# Mutating a nanobody against a ribonuclease P protein

Target, the ribonuclease P protein component of a Bdellovibrionales bacterium: MSKVVTERFPKTARLLRTSDFSFRPFRRYETASFRIFYTTAGSGRLGLSISKRVLKNASARNRVRRLAREAFRKNRELFAGMDLNVVGRDRLREAWKHLSTKEVASELSDFIAKTR

Starting nanobody: QVQLVESGGGLVQSGDSLRLSCTASGRTFDIVAIGWYRQAPGKRRELVADIQSSGTIFYADSVKGRFTISRDNTKDTVYLQMNSLKPEDTAVYYCNALDGIESGDYWGKGTQVTVSS

Backbone model:
Amino acid sequence: MSKVVTERFPKTARLLRTSDFSFRPFRRYETASFRIFYTTAGSGRLGLSISKRVLKNASARNRVRRLAREAFRKNRELFAGMDLNVVGRDRLREAWKHLSTKEVASELSDFIAKTR
Amino acid sequence: QVQLVESGGGLVQSGDSLRLSCTASGRTFDIVAIGWYRQAPGKRRELVADIQSSGTIFYADSVKGRFTISRDNTKDTVYLQMNSLKPEDTAVYYCNALDGIESGDYWGKGTQVTVSS
Repeated sequence: MSKVVTERFPKTARLLRTSDFSFRPFRRYETASFRIFYTTAGSGRLGLSISKRVLKNASARNRVRRLAREAFRKNRELFAGMDLNVVGRDRLREAWKHLSTKEVASELSDFIAKTR
Repeated sequence: QVQLVESGGGLVQSGDSLRLSCTASGRTFDIVAIGWYRQAPGKRRELVADIQSSGTIFYADSVKGRFTISRDNTKDTVYLQMNSLKPEDTAVYYCNALDGIESGDYWGKGTQVTVSS
């Protein structure tokens, strides 16, 4: 059995479908790479959506999702009490190869500073 | 309620330089990124370069090493220095500002850059 790391993100707290957001009012915030739909009456759940219209290549979409999950996992305390649906913006068409976990964490930190 | 005014476009020859500027006014305190997009006829508008409020800078691969984005000391004006211009740089260049709270993008009217061979 693998060692449980404090930065791990439980599946139910990590994987929100669009329908999971349909019953609650969500606010919106824009970062350079993401449109973030959020509520402060949540349980620390994260949804990630990168459409094919933004990034045609599946490996590119998976890279951005991995970066966002890692940034969220490593900074989980900042999102306590929130549910987020993080949607990739068109900027990613040009920027995805250069995006790093540090840059995603910086964008998420800006979100927190402006919304908490 | 952000207004963006671009200037500095024109017709030049391959290898020349141009400097674009964009001045932002209005309610600018929630702007999280400001920069430049371009659109050639029949093509999708594409990001060229931007500066985030954090100071993080991005350049598209097609312009890296030739273009430099910068901000003046007041942070109201953003510049795009375009060196070693090529015919494929021909496009309308748009200033863009992303407001984090007031739902998205503000756009300038655009300035034409034409690079002849």

The site spanned a target strand (R28 to E30), loop residues T31, A32 and R89, and a helical surface including R91, E94, A95 and H98. The nanobody's CDR3 met the strand and loops, while CDR2 and the framework covered the helical part. Numbering is sequential along each chain, not by an antibody scheme.

All structures and binding verdicts here came from computation, not experiment. Each step mutated the best design so far, called the reference, and headings give nanobody positions.

## Step 1: F to K at position 58, G to N at position 104

F58 in CDR2 rested against target E94, A95 and H98, and G104 in CDR3 grazed target E30. The variant was far inferior by the score, with no reliable placement on the target. Lysine may have been a poor substitute for a broad aromatic face, although either mutation could have been responsible.

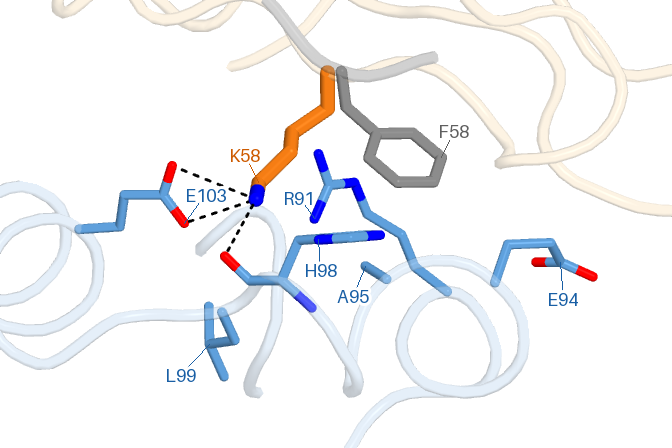
F to K at position 58 near target E94, A95 and H98, with the old side chain gray, the new one orange and target residues blue. In every panel, a dashed line is a polar contact in that particular model; only those that persist from model to model count as bonds in the text.

## Step 2: S to T at position 54, F to H at position 58, L to Y at position 98, G to R at position 100

In CDR2, S54 brushed target S106 and F58 lay on the helix. In CDR3, L98 touched target E30, T31 and R89, and G100 shared a backbone hydrogen bond with E30. The model rated this combination less likely to bind.

Yet polar contacts appeared: T54 hydrogen-bonded to target S106, H58 to E103 and Y98 to E30 and R35, while R100 formed a salt bridge with D110. These perhaps failed to offset the packing lost between position 58 and target E94, and between binder I101 and target Y29.

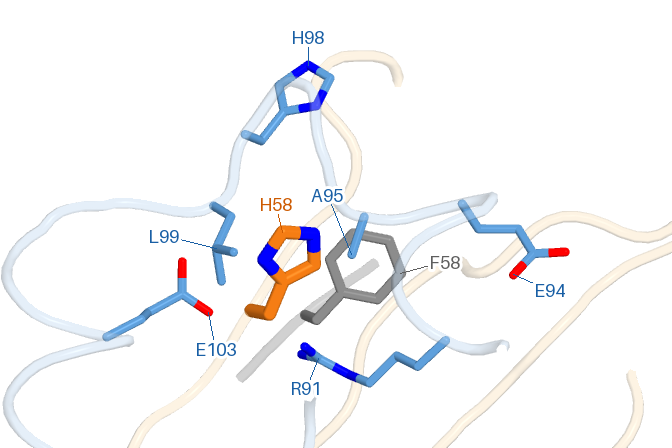
F to H at position 58, with target E94, A95, H98 and E103.

## Step 3: F to G at position 58, G to P at position 100

F58 had covered the target helix, and G100 had paired with the strand at target E30. By the score, the result was inferior. The nanobody shifted, leaving G58 without a steady partner and P100 against target F21 and F37. Glycine has no side chain to pack and proline has no backbone NH to donate, so both anchors may have suffered.

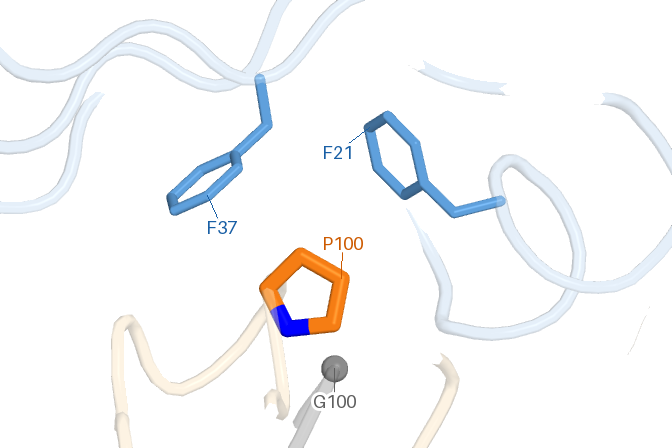
G to P at position 100 near target F21 and F37, with the old binder laid onto the new pose.

## Step 4: Q to R at position 52, G to D at position 100

Q52 in CDR2 leaned on target A32, and G100 bonded to the backbone of target E30. Binding became much less likely, by the model, which found no dependable pose. Arginine may have suited the small nonpolar A32 poorly, and aspartate may have been repelled by E30.

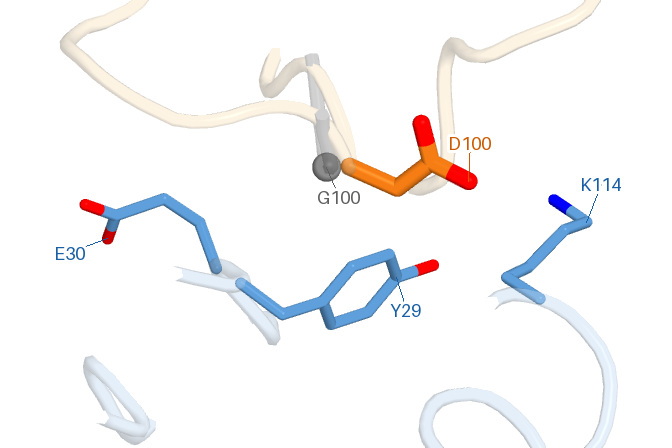
G to D at position 100 near target Y29 and E30, with the variant laid onto the earlier pose.

## Step 5: A to L at position 33, Q to L at position 52

A33 in CDR1 had no steady target partner, while Q52 touched target A32. The double mutant was superior by the score and became the reference. Both leucines packed against A32, probably enclosing its methyl group in a better hydrophobic patch. Their separate contributions were not tested.

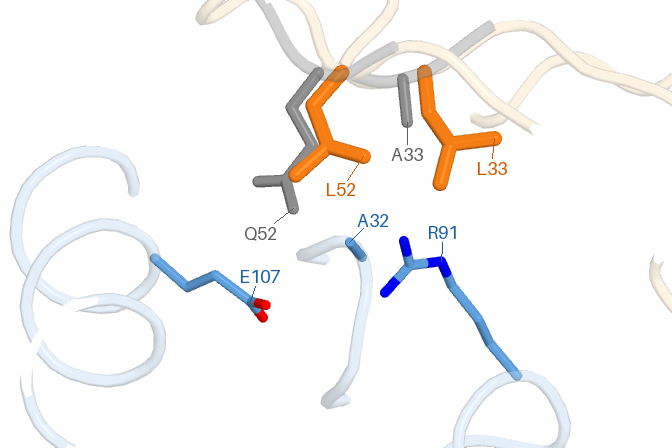
A to L at position 33 and Q to L at position 52, around target A32.

## Step 6: V to D at position 32, L to H at position 98

V32 in CDR1 skimmed target Y29 through A32 and D110, and L98 packed against target E30 and R89. This pair was less likely to bind, by the model. The nanobody took a different pose, with D32 against target F37 and V87, and H98 against target R28 and F37. Making two nonpolar residues polar may have destabilized the original fit.

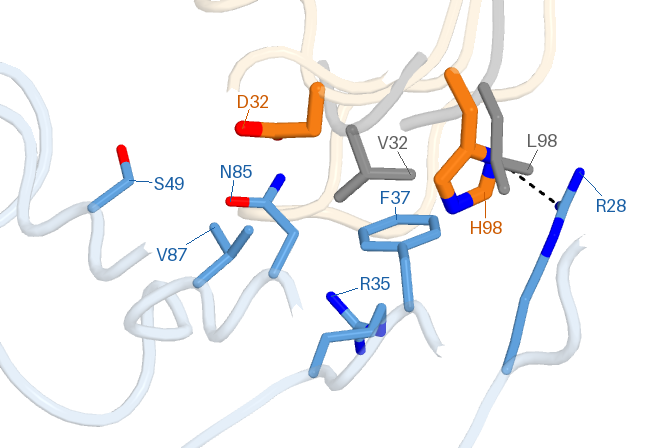
V to D at position 32 and L to H at position 98 near target R28, F37 and V87, with the old binder laid onto the new pose.

## Step 7: L to W at positions 33 and 52, S to Y at position 103, G to H at position 104

The two leucines flanked target A32, while S103 and G104 in CDR3 lightly touched target R28 and E30. The score placed the variant far below the reference, and no trustworthy complex emerged. Four larger side chains plausibly crowded the interface.

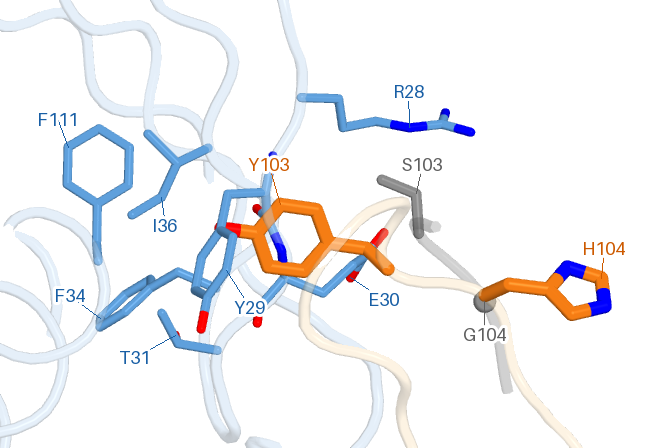
S to Y at position 103 and G to H at position 104 near target R28 and E30, with the variant laid onto the earlier pose.

## Step 8: F to S at position 29, S to R at position 53

Neither F29 in CDR1 nor S53 in CDR2 had a lasting target contact. The model judged the variant more likely to bind, and both mutations were carried forward.

R53 formed a salt bridge with target D110, despite lying near the like-charged K114, which S29 just reached. Binder E46 also lost its close approach to target E94. The new charge pair was a plausible source of the gain, but it was not isolated.

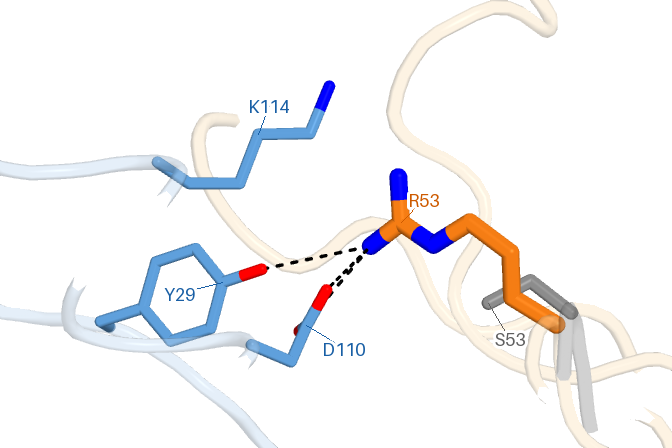
S to R at position 53, with target Y29, D110 and K114.

## Step 9: S to Y at position 54, L to M at position 98

S54 sat at the fringe near target S106, and L98 lay against target E30 and R89. The mutant proved far inferior by the score and could not be placed with confidence. Tyrosine may have been too bulky, or flexible methionine may have fitted less snugly than leucine.

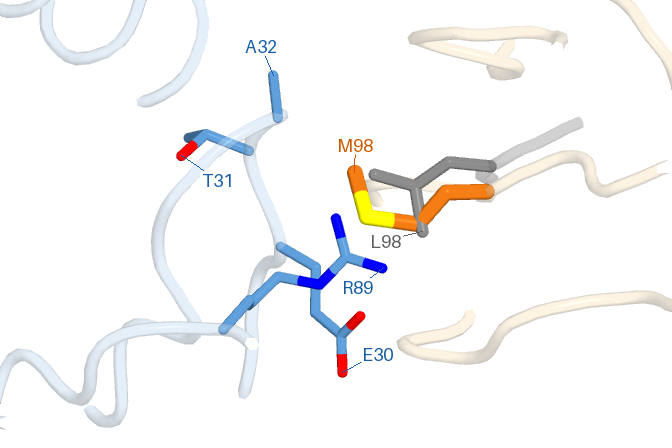
L to M at position 98, with target E30, T31, A32 and R89.

## Step 10: S to Y at position 54, F to N at position 58

S54 made only a glancing contact with target S106, whereas F58 spanned target E94, A95 and H98. By the model, binding was much less likely, with no credible pose. Asparagine would cover less of the helix, but the tyrosine shared with step 9 was also suspect.

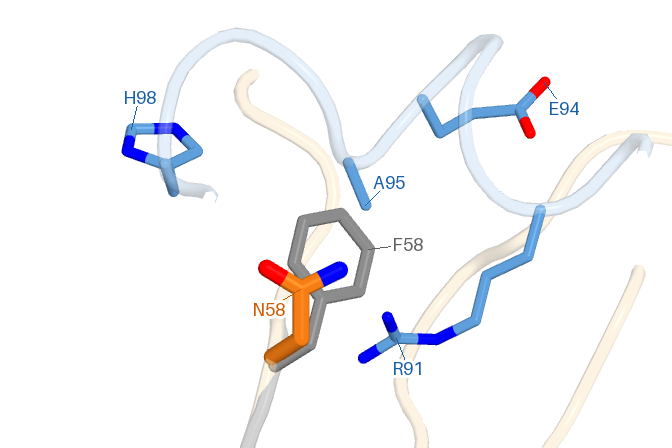
F to N at position 58, with target R91, E94, A95 and H98.

## Step 11: D to S at position 50, L to I at position 52

D50 in CDR2 formed a salt bridge with target R91, and L52 touched target A32. The outcome was far inferior by the score, and the placement was uncertain. Serine could not balance the charge of R91, a likely cost, though the altered branching of isoleucine may also have mattered.

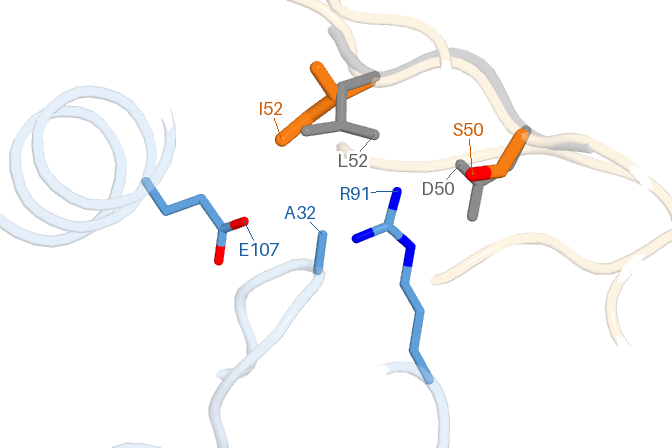
D to S at position 50 and L to I at position 52 near target R91 and A32, with the variant laid onto the earlier pose.

## Step 12: V to I at position 32, T to I at position 56, D to T at position 99, G to N at position 100

V32 and CDR3 residue D99 both grazed target E30, T56 in CDR2 packed against target E103, and G100 bonded to the strand. The model made this design much less likely to bind.

N100 kept the backbone bond and touched target Y29, I32 met target T31, and T99 still grazed E30. However, I56 scarcely reached E103, binder L52 left target A32, and salt bridges from binder R53 to target D110 and binder D30 to target K114 disappeared. These scattered losses probably outweighed the new packing.

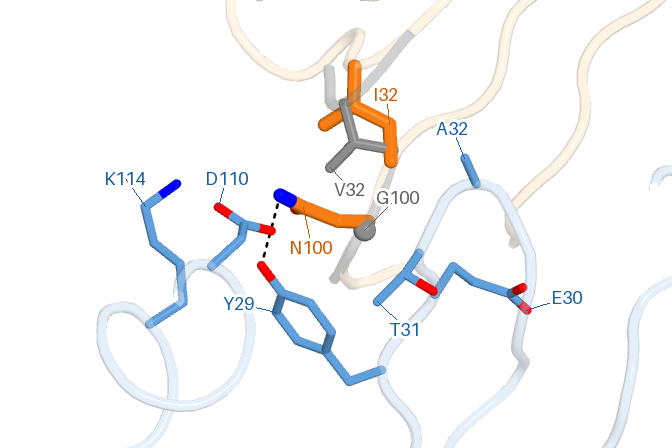
V to I at position 32 and G to N at position 100, with target Y29, E30 and T31.

## Step 13: L to W at position 52, R to K at position 53, S to L at position 54, G to I at position 100

L52, R53 and S54 faced target A32, D110 and S106 respectively, and G100 paired with target E30. The score was far inferior, and no convincing pose was found. Lysine kept the positive charge, so added bulk at the other three positions was one possible cause.

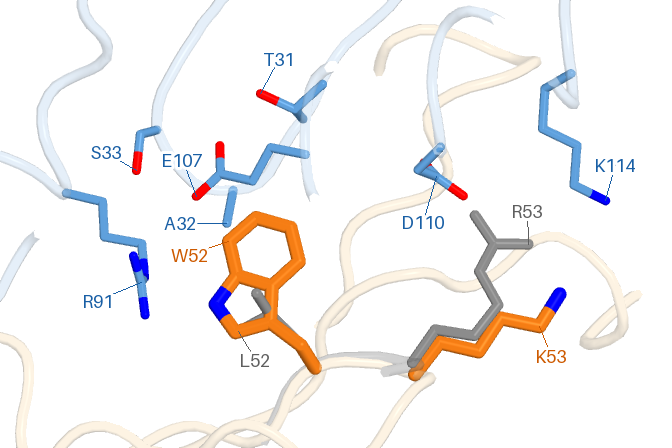
L to W at position 52 and R to K at position 53 near target A32 and D110, with the variant laid onto the earlier pose.

## Step 14: T to I at position 28, I to L at position 31, Y to A at position 59, I to V at position 101

T28 and I31 in CDR1 had no steady target contacts, Y59 in CDR2 brushed target H98, and I101 in CDR3 rested on target Y29. Superior by the score, this variant became the reference.

V101 still packed against Y29, and the other three new residues had no stable partners. The bridge from binder D30 to target K114 was lost, and binder E46 and D105 approached the like-charged target E94 and E30. The contacts did not explain the gain.

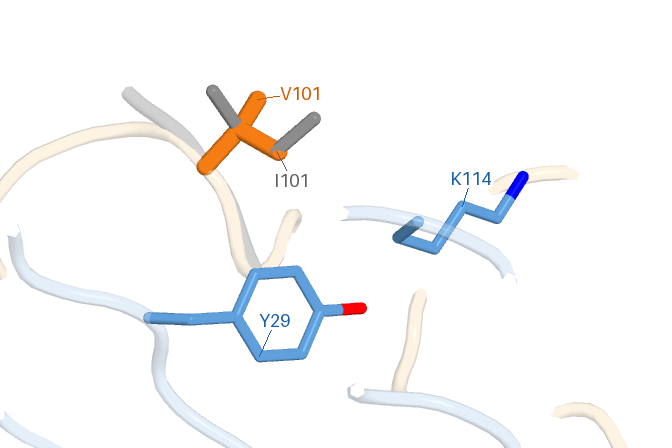
I to V at position 101, with target Y29 and K114.

## Step 15: F to E at position 58, V to F at position 101

F58 lay over target E94, A95 and H98, and V101 touched target Y29. Binding was much less likely, according to the model. In a different pose, E58 formed salt bridges with target R27 and R28, and F101 settled against target F21 and F37. Repulsion between glutamate and target E94 may have disfavored the original arrangement.

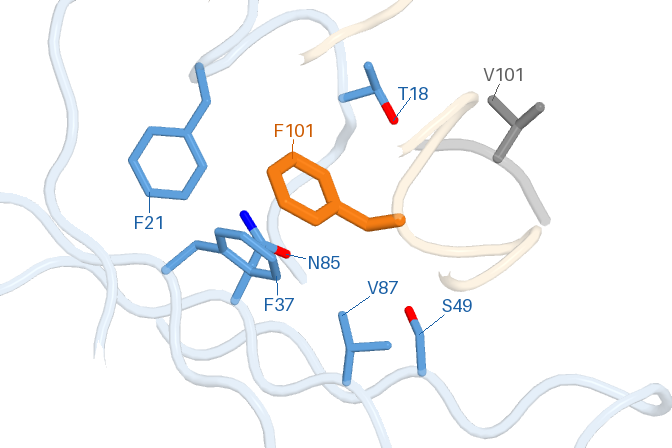
V to F at position 101 near target T18, F21 and F37, with the old binder laid onto the new pose.

## Step 16: L to I at position 33, L to Q at position 52, R to S at position 53, V to I at position 101

L33 and L52 enclosed target A32, R53 paired with target D110, and V101 met target Y29. The variant came out far inferior by the score. The nanobody slid, bringing I33 and Q52 to target F26 and S53 barely to target S22, while I101 had no steady contact. Q52, S53 and I101 had all been compatible with the starting pose, so the cause may have lain in I33 or in the combination.

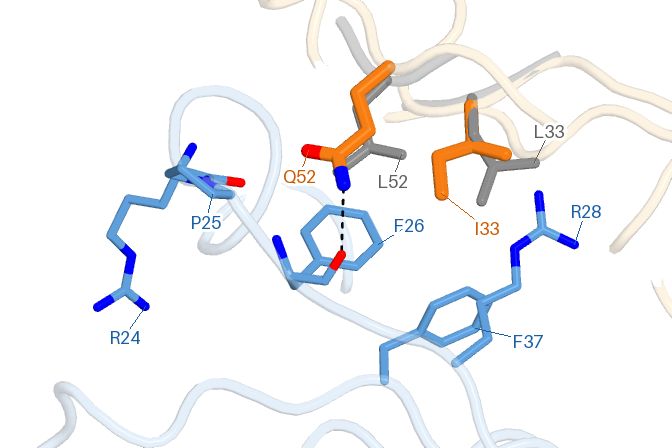
L to I at position 33 and L to Q at position 52 near target F26, with the old binder laid onto the new pose.

## The resulting design and what the target favors

The best design was the reference from step 14: QVQLVESGGGLVQSGDSLRLSCTASGRISDLVLIGWYRQAPGKRRELVADILRSGTIFAADSVKGRFTISRDNTKDTVYLQMNSLKPEDTAVYYCNALDGVESGDYWGKGTQVTVSS

It combined the mutations of steps 5, 8 and 14. It was far superior to the start by the score, and its interface was predicted with confidence.

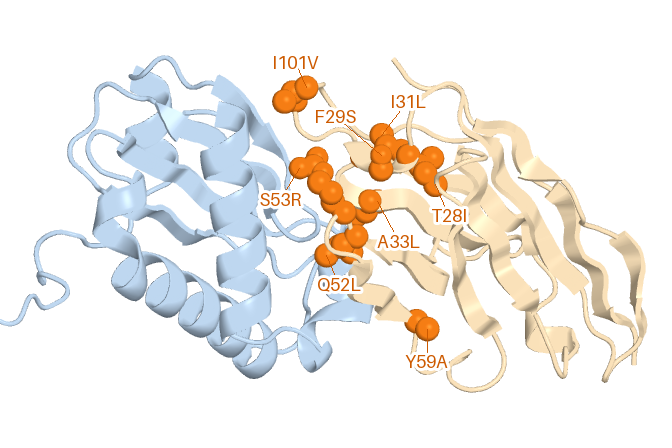
The final complex, with the target pale blue, the binder pale orange and the side chains changed from the start as orange spheres.

The predictions favored medium-sized hydrophobic side chains on the target's strand and loops: leucines at binder positions 33 and 52 around target A32, L98 against target E30 and R89, and valine or isoleucine at 101 on target Y29. Binder G100 supplied a backbone bond to target E30. On the helix, they favored aromatic F58 over target E94, A95 and H98, supported by framework L47 packing on target R91 and E94 and framework D61 hydrogen-bonding to H98. Complementary charges completed the interface, with binder D50, R53 and D105 meeting target R91, D110 and R89 respectively.

The predictions argued against replacing F58, L98 or G100, removing the charge at 50, and adding bulky residues at 52 or 54. Every such mutation came with others, so none was individually shown to be harmful. Extra polar contacts were no guarantee of better predicted binding when existing packing was lost.